# Side-chain changes in a minibinder for pyridoxamine 5'-phosphate oxidase

A phenylalanine on a strand of the target, pyridoxamine 5'-phosphate oxidase from Lactobacillales, meets both helices of a 63-residue minibinder. All structures and binding effects described here are computed, and none has been measured.

Target sequence: MKTQDIMKILEKDMKVAIFATVDENNHPHARPINIGVANEEGVFFMTSPKTNFYQQMQSNSKIAITGFLEEEYLIQVIRIEGKVRKLGKEKLQEVLQDNSYIDQVYPDKQEQQSVQVFQLYEGEGFYHSLTQGHKYTFSING

Starting binder, the initial running best: DSFFDFDSDDYSATQAALRLAYEEMENEGYDEGPYDGMSKEQYEKFKRQIKKLLEIFEEEKNQ

Backbone model:
């Protein structure tokens, strides 16, 4: 199983994952966030500057992503620990070619203009099929 | 070899993330929390999935 296969599971099958951050007082926080794009370049996602999530990533760029899928006979976990960066408009256009992700998540055009795209661009992760016992480790830009 | 790798830091980190997210979702609720672009239906479904997986992990720990 290759990194791109694992990222496809995160993006296409899991779609939502838990994003954990650390605030300026070293307290941990976590919330569900929609996965925008996941590939060998990392994980791309969005949030508004109004959120604590945004502010926490600005103060501490190290995050953890935990995705999971539970079905009748299959339990899968993908976990990635790494660093995030905010993206400029050029990279946003490359990542969101048809813009359907943005329109679905932020239907209000005014809010859509204010959201920021982040990329987990460097990190280490694993895929684990808990029911099958398959485990793979991988790196992003590592 | 166990069904889960219970001695792994990876397992503990996964369980901790699930617990923390569930607790914050419980404390904030959908309307008061910053659930970026998530419909209430998606939020409730994801919350149920977290709880289910936490229960599965607890049952495996007791085996």
């Amino acid at each position: 199983m290759k990194t791109q296969d694992i990222m496809k599971i995160l993006e296409k099958d899991m779609k939502v994952a838990i994003f954990a951050t650390v605030d300026e007082n070293n307290h941990p926080h976590a919330r569900p966030i929609n996965i925008g794009v996941a590939n060998e370049e990392g994980v791309f996602f969005m949030t508004s500057p109004k959120t604590n999530f945004y502010q926490q990533m600005q103060s501490n760029s190290k995050i953890a992503i935990t995705g999971f899928l539970e079905e009748e006979y299959l339990i899968q976990v993908i976990r990635i620990e790494g660093k995030v960066r905010k993206l400029g408009k050029e990279k946003l256009q490359e990542v969101l070619q048809d813009n359907s992700y943005i329109d679905q998540v932020y239907p209000d055009k005014q809010e859509q203009q204010s959201v920021q795209v982040f990329q987990l661009y460097e990190g280490e992760g694993f895929y684990h099929s808990l029911t099958q016992g398959h485990k793979y480790t991988f790196s992003i830009n590592g | 070899d166990s069904f889960f790798d219970f001695d792994s830091d990876d397992y503990s980190a996964t369980q901790a993330a699930l617990r923390l997210a569930y607790e914050e979702m419980e404390n904030e609720g959908y309307d008061e929390g910053p659930y970026d672009g998530m419909s209430k239906e998606q939020y409730e479904k994801f919350k149920r999935q977290i709880k289910k997986l936490l229960e599965i992990f607890e049952e495996e720990k007791n085996q």

## L to F at position 18

Changing L to F at position 18 is predicted to weaken binding. In the binder's first helix, L18 rests against target I18 and F68. The ring keeps these partners and adds target T66, so contacts alone do not explain the decline.

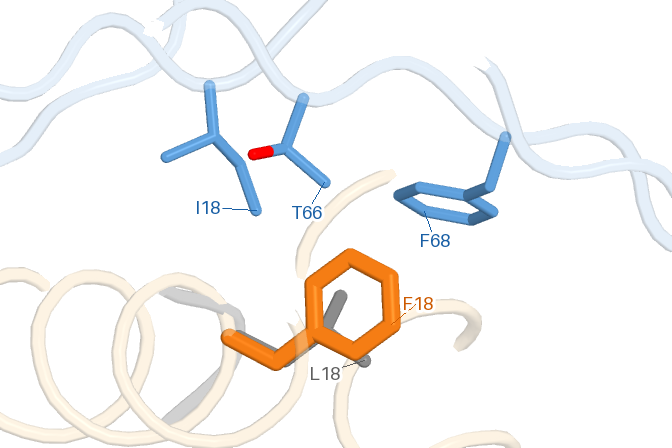
L to F at position 18, with the old side chain gray, the new one orange and target I18, T66 and F68 blue. Dashes in these pictures mark polar contacts in a single prediction; the text follows the consensus of the predictions, so the two can differ.

## G to W at position 37

With G to W at position 37, computed binding goes down sharply. G37, in the loop between the binder's helices, makes a backbone hydrogen bond to target N34. Tryptophan spreads over target V16, P32, I33 and N34 but loses that bond, which may require a backbone shape that glycine adopts easily.

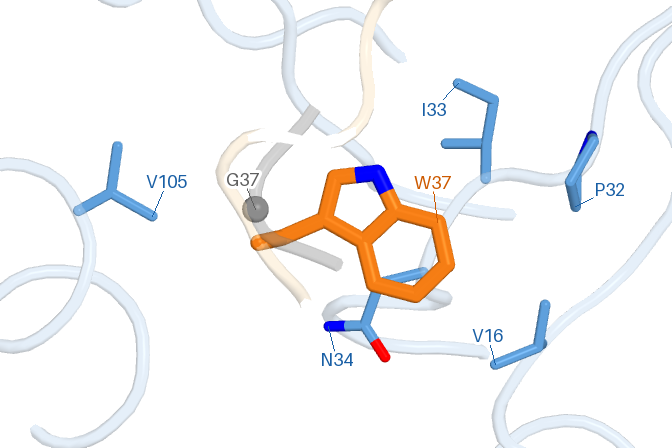
G to W at position 37, beside target V16, P32, I33 and N34.

## D to S at position 36

The variant with D to S at position 36 scores about level with the running best and is not kept. The loop aspartate only grazes the target, whereas serine contacts target M46 and forms a backbone hydrogen bond to N34, without evident net benefit.

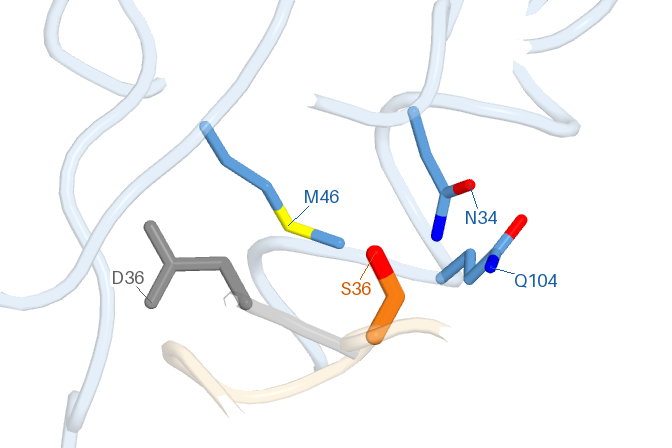
D to S at position 36, with the old binder laid onto the new pose near target N34, M46 and Q104.

## T to D at position 14

T to D at position 14 is predicted to impair binding severely. This first-helix threonine makes only glancing contact, while aspartate meets target T66 and forms a salt bridge with R79. However, binder F4, A13 and L18 lose contact with target L130, R79 and I18, respectively. The ion pair probably cannot repay the lost packing and the cost of stripping water from a carboxylate.

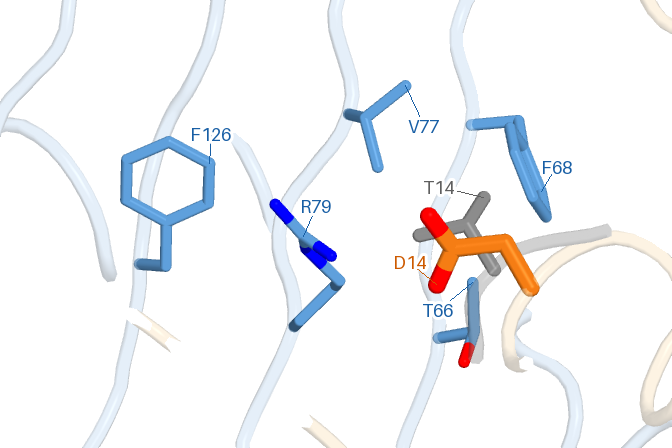
T to D at position 14, among target T66, F68, V77, R79 and F126.

## D to I at position 5

Computed binding is essentially unchanged by D to I at position 5, so aspartate stays. In the binder's N-terminal loop, D5 brushes target H128 and K135, while isoleucine lies against target G133. Neither arrangement appears to offer an advantage.

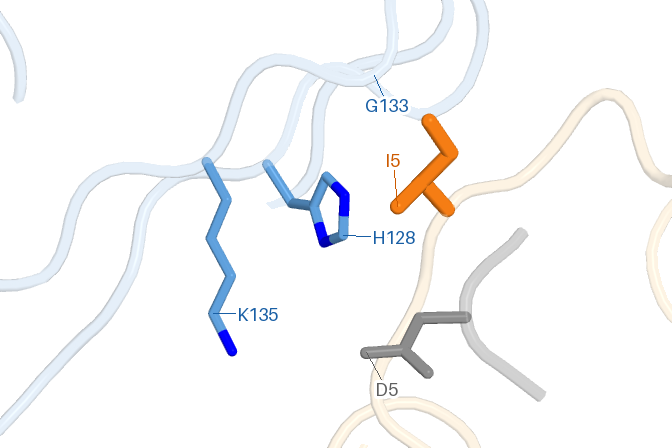
D to I at position 5, near target H128, G133 and K135.

## E to S at position 24

E to S at position 24 scores far below the running best. From the first helix, glutamate lies against target H29 and hydrogen-bonds to it. Serine bonds to the backbone of target A30 instead, and is probably too short to maintain the histidine interaction.

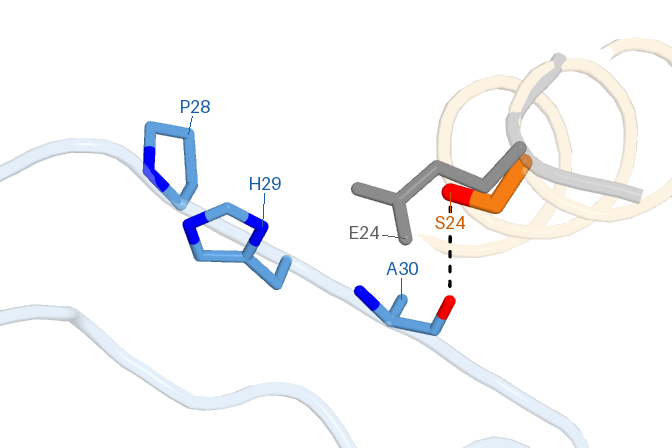
E to S at position 24, beside target P28, H29 and A30.

## K to E at position 52

Changing K to E at position 52 is predicted to weaken binding. K52, in the binder's second helix, forms a salt bridge with target E70. Glutamate places a negative charge beside that same carboxylate, likely turning attraction into repulsion.

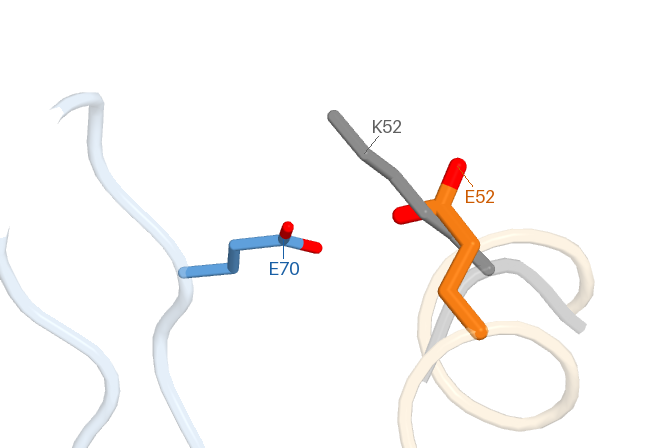
K to E at position 52, opposite target E70.

## E to K at position 24

Computed binding goes down with E to K at position 24. Lysine reaches target R31 but gives up glutamate's hydrogen bond and packing with target H29. Since a short and a long replacement both lose H29 and fare worse, that interaction seems to matter.

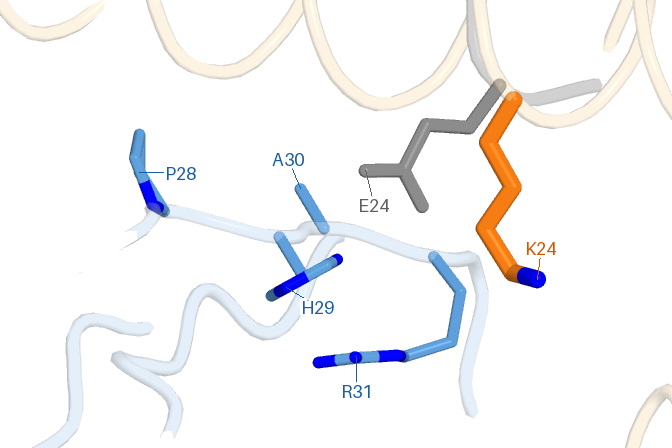
E to K at position 24, with target P28, H29, A30 and R31.

## A to Y at position 21

A to Y at position 21 is predicted to weaken binding greatly. The small first-helix alanine nestles against target I18 and A30. The variant cannot be placed reliably on the target, so its contacts are unknown, though a lack of room for the ring is plausible.

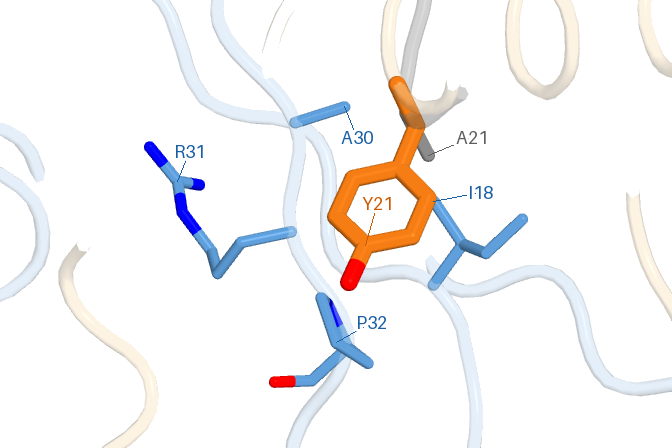
A to Y at position 21, near target I18, A30, R31 and P32.

## L to M at position 20

The variant carrying L to M at position 20 scores below the running best. Both side chains extend from the first helix to target P28, H29 and A30, leaving the difference unexplained by contacts. Methionine's greater flexibility may make it costlier to hold in place.

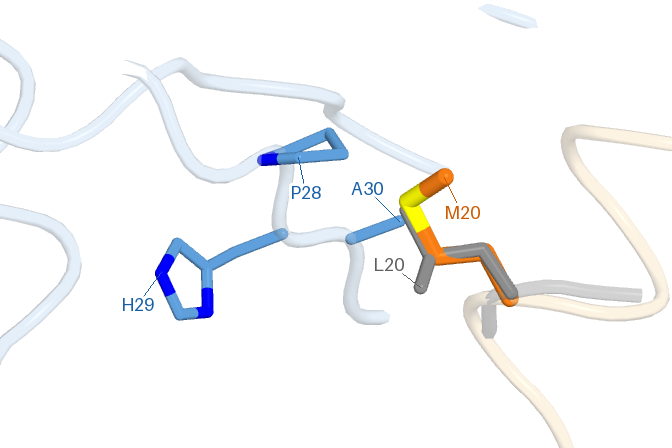
L to M at position 20, against target P28, H29 and A30.

## L to Y at position 18

With L to Y at position 18, computed binding goes down steeply. Tyrosine retains target I18 and F68, adds T66 and hydrogen-bonds to the F68 backbone. Meanwhile, binder F46 and I50 lose target F68, and binder F57 loses target L130. Together with the phenylalanine variant, this suggests that an aromatic ring fits poorly here.

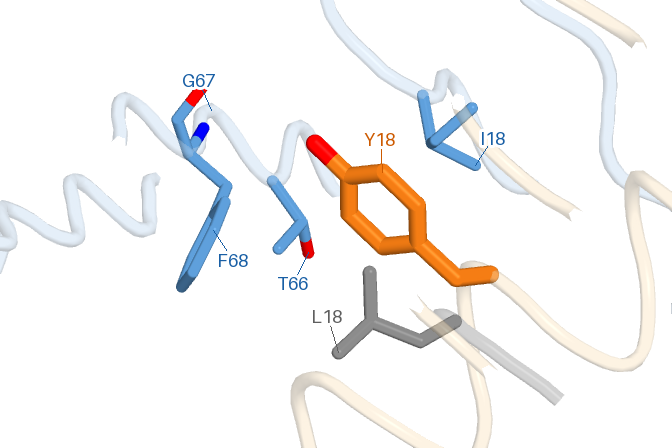
L to Y at position 18, with target I18, T66, G67 and F68.

## I to V at position 50

I to V at position 50 is predicted to strengthen binding, and this variant becomes the running best. The second-helix isoleucine touches target I18 and F68, while valine keeps only F68. Elsewhere, binder L53 gains target I75, and binder E24 bonds to the backbone of target A30. The smaller side chain may let the helices settle better, although both new contacts also appear in unfavorable variants.

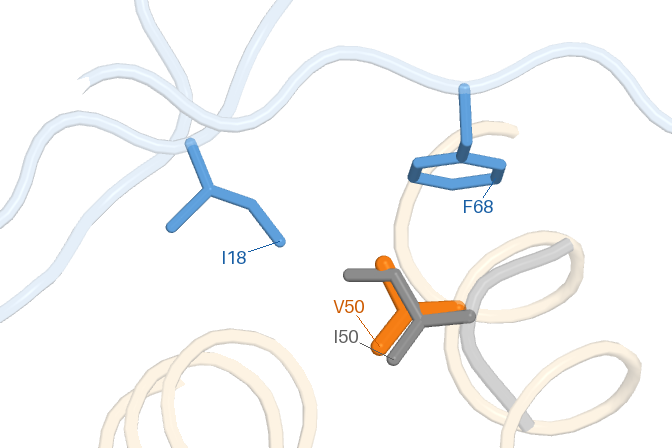
I to V at position 50, beside target I18 and F68.

## D to P at position 36

D to P at position 36 is predicted to improve binding and is carried forward with V50. In the running best, binder D36 hydrogen-bonds to the backbone of target S48 and touches Y106. Proline instead sits against target T47, S48 and V115, while binder M38 loses target V16. As serine made little difference earlier, the gain may reflect proline's packing or loop stiffening more than removal of the charge.

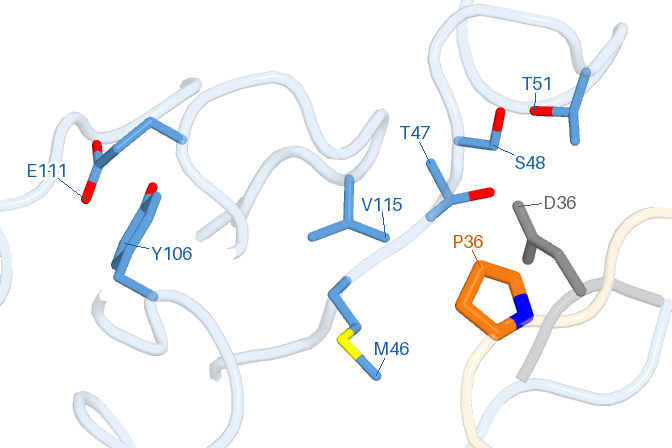
D to P at position 36, among target T47, S48, Y106 and V115.

## F to L at position 4

F to L at position 4 leaves computed binding about the same and is not adopted. The loop phenylalanine contacts target L130, and leucine keeps that contact while adding T131. An aromatic ring seems unnecessary for covering this spot.

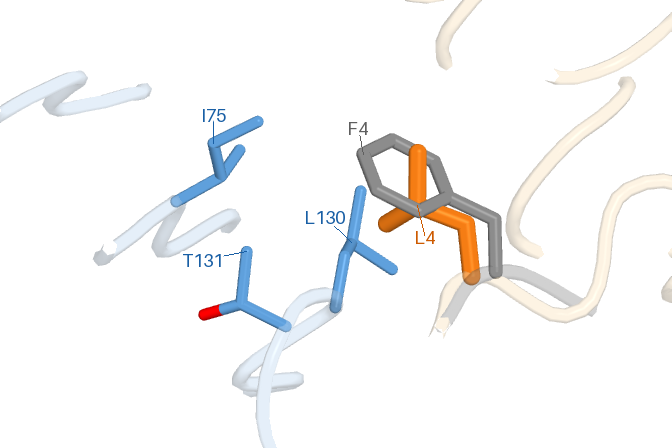
F to L at position 4, near target I75, L130 and T131.

## D to E at position 10

Changing D to E at position 10 is predicted to impair binding heavily. Either acid, from the first helix, touches target F126 and forms a salt bridge with K135. Yet binder P34, P36 and M38 lose target T51, V115 and I33, respectively. The local contacts offer no explanation, but the extra methylene may displace the binder enough to loosen its distant loop.

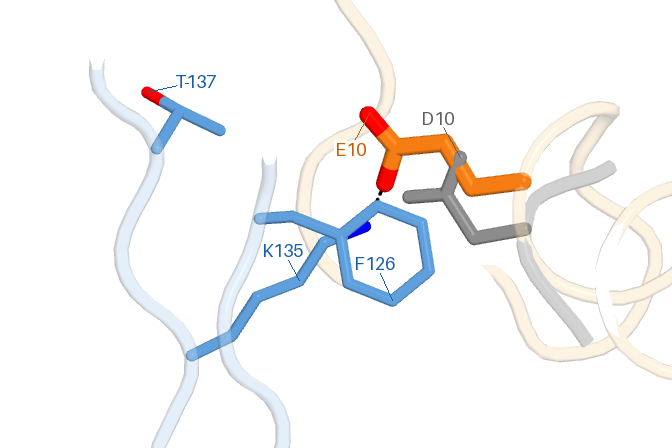
D to E at position 10, with target F126, K135 and T137.

## L to P at position 18

L to P at position 18 scores below the running best. Proline keeps target I18 but loses F68, and the binder shifts. New contacts form through binder F4 and T14, while binder D10 loses target F126 and K135, and binder A13 loses target R79. Proline lacks the amide hydrogen a helix uses for bonding and may distort this one.

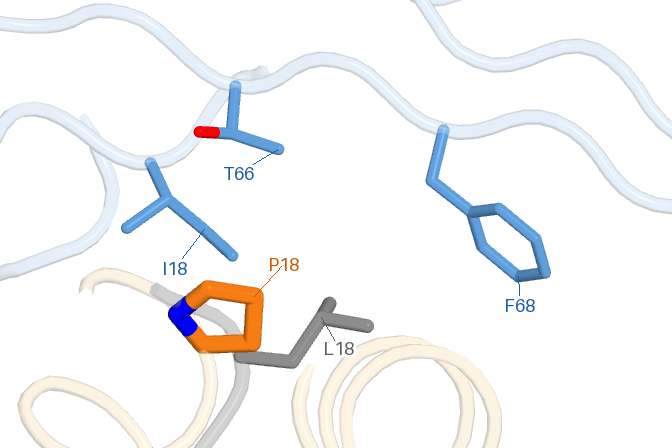
L to P at position 18, beside target I18, T66 and F68.

## F to N at position 46

Computed binding goes down with F to N at position 46. The second-helix ring spans target V16, A17, I18, P32 and F68, of which asparagine retains only V16. A small polar amide probably covers this nonpolar patch poorly.

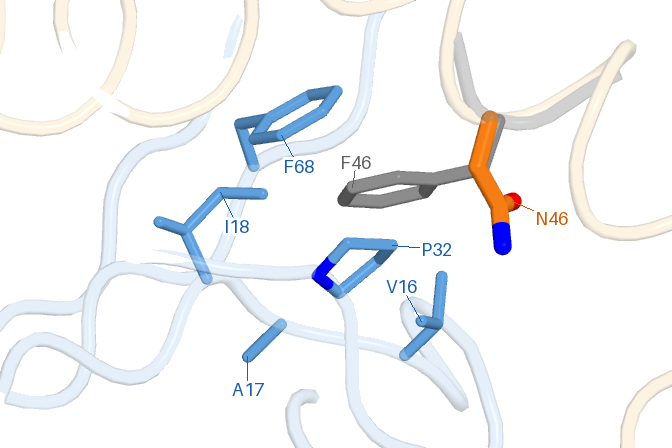
F to N at position 46, with target V16, A17, I18, P32 and F68.

## D to P at position 36 with I to V at position 50

The best design overall combines these two changes, scores above the start and has a confidently predicted interface.

Final binder: DSFFDFDSDDYSATQAALRLAYEEMENEGYDEGPYPGMSKEQYEKFKRQVKKLLEIFEEEKNQ

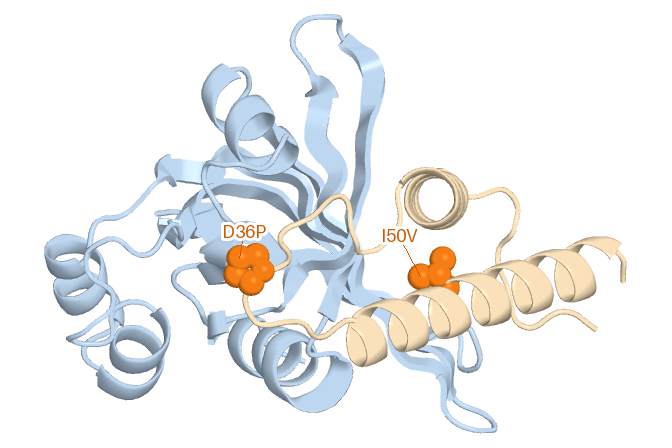
The final complex, with the target pale blue, the binder pale orange and the changed side chains, P36 and V50, as orange spheres.

The predictions favor closely fitted nonpolar side chains around target I18 and F68: on the binder, an aromatic F46, leucine at 18, a small A21 and valine over isoleucine at 50. Nearby, leucine is preferred to methionine at 20, and the connecting loop does best with proline at 36 and glycine at 37. The favored polar pairs join binder D10 to target K135, binder E24 to target H29 and binder K52 to target E70. Binder positions 4 and 5 tolerate the nonpolar replacements tried.

The predictions disfavor aromatic rings at binder positions 18, 21 and 37, proline at 18, a small polar residue at 46, and negative charge at 14 or 52. They also argue against giving up the glutamate at 24 or lengthening the aspartate at 10, even when its salt bridge survives.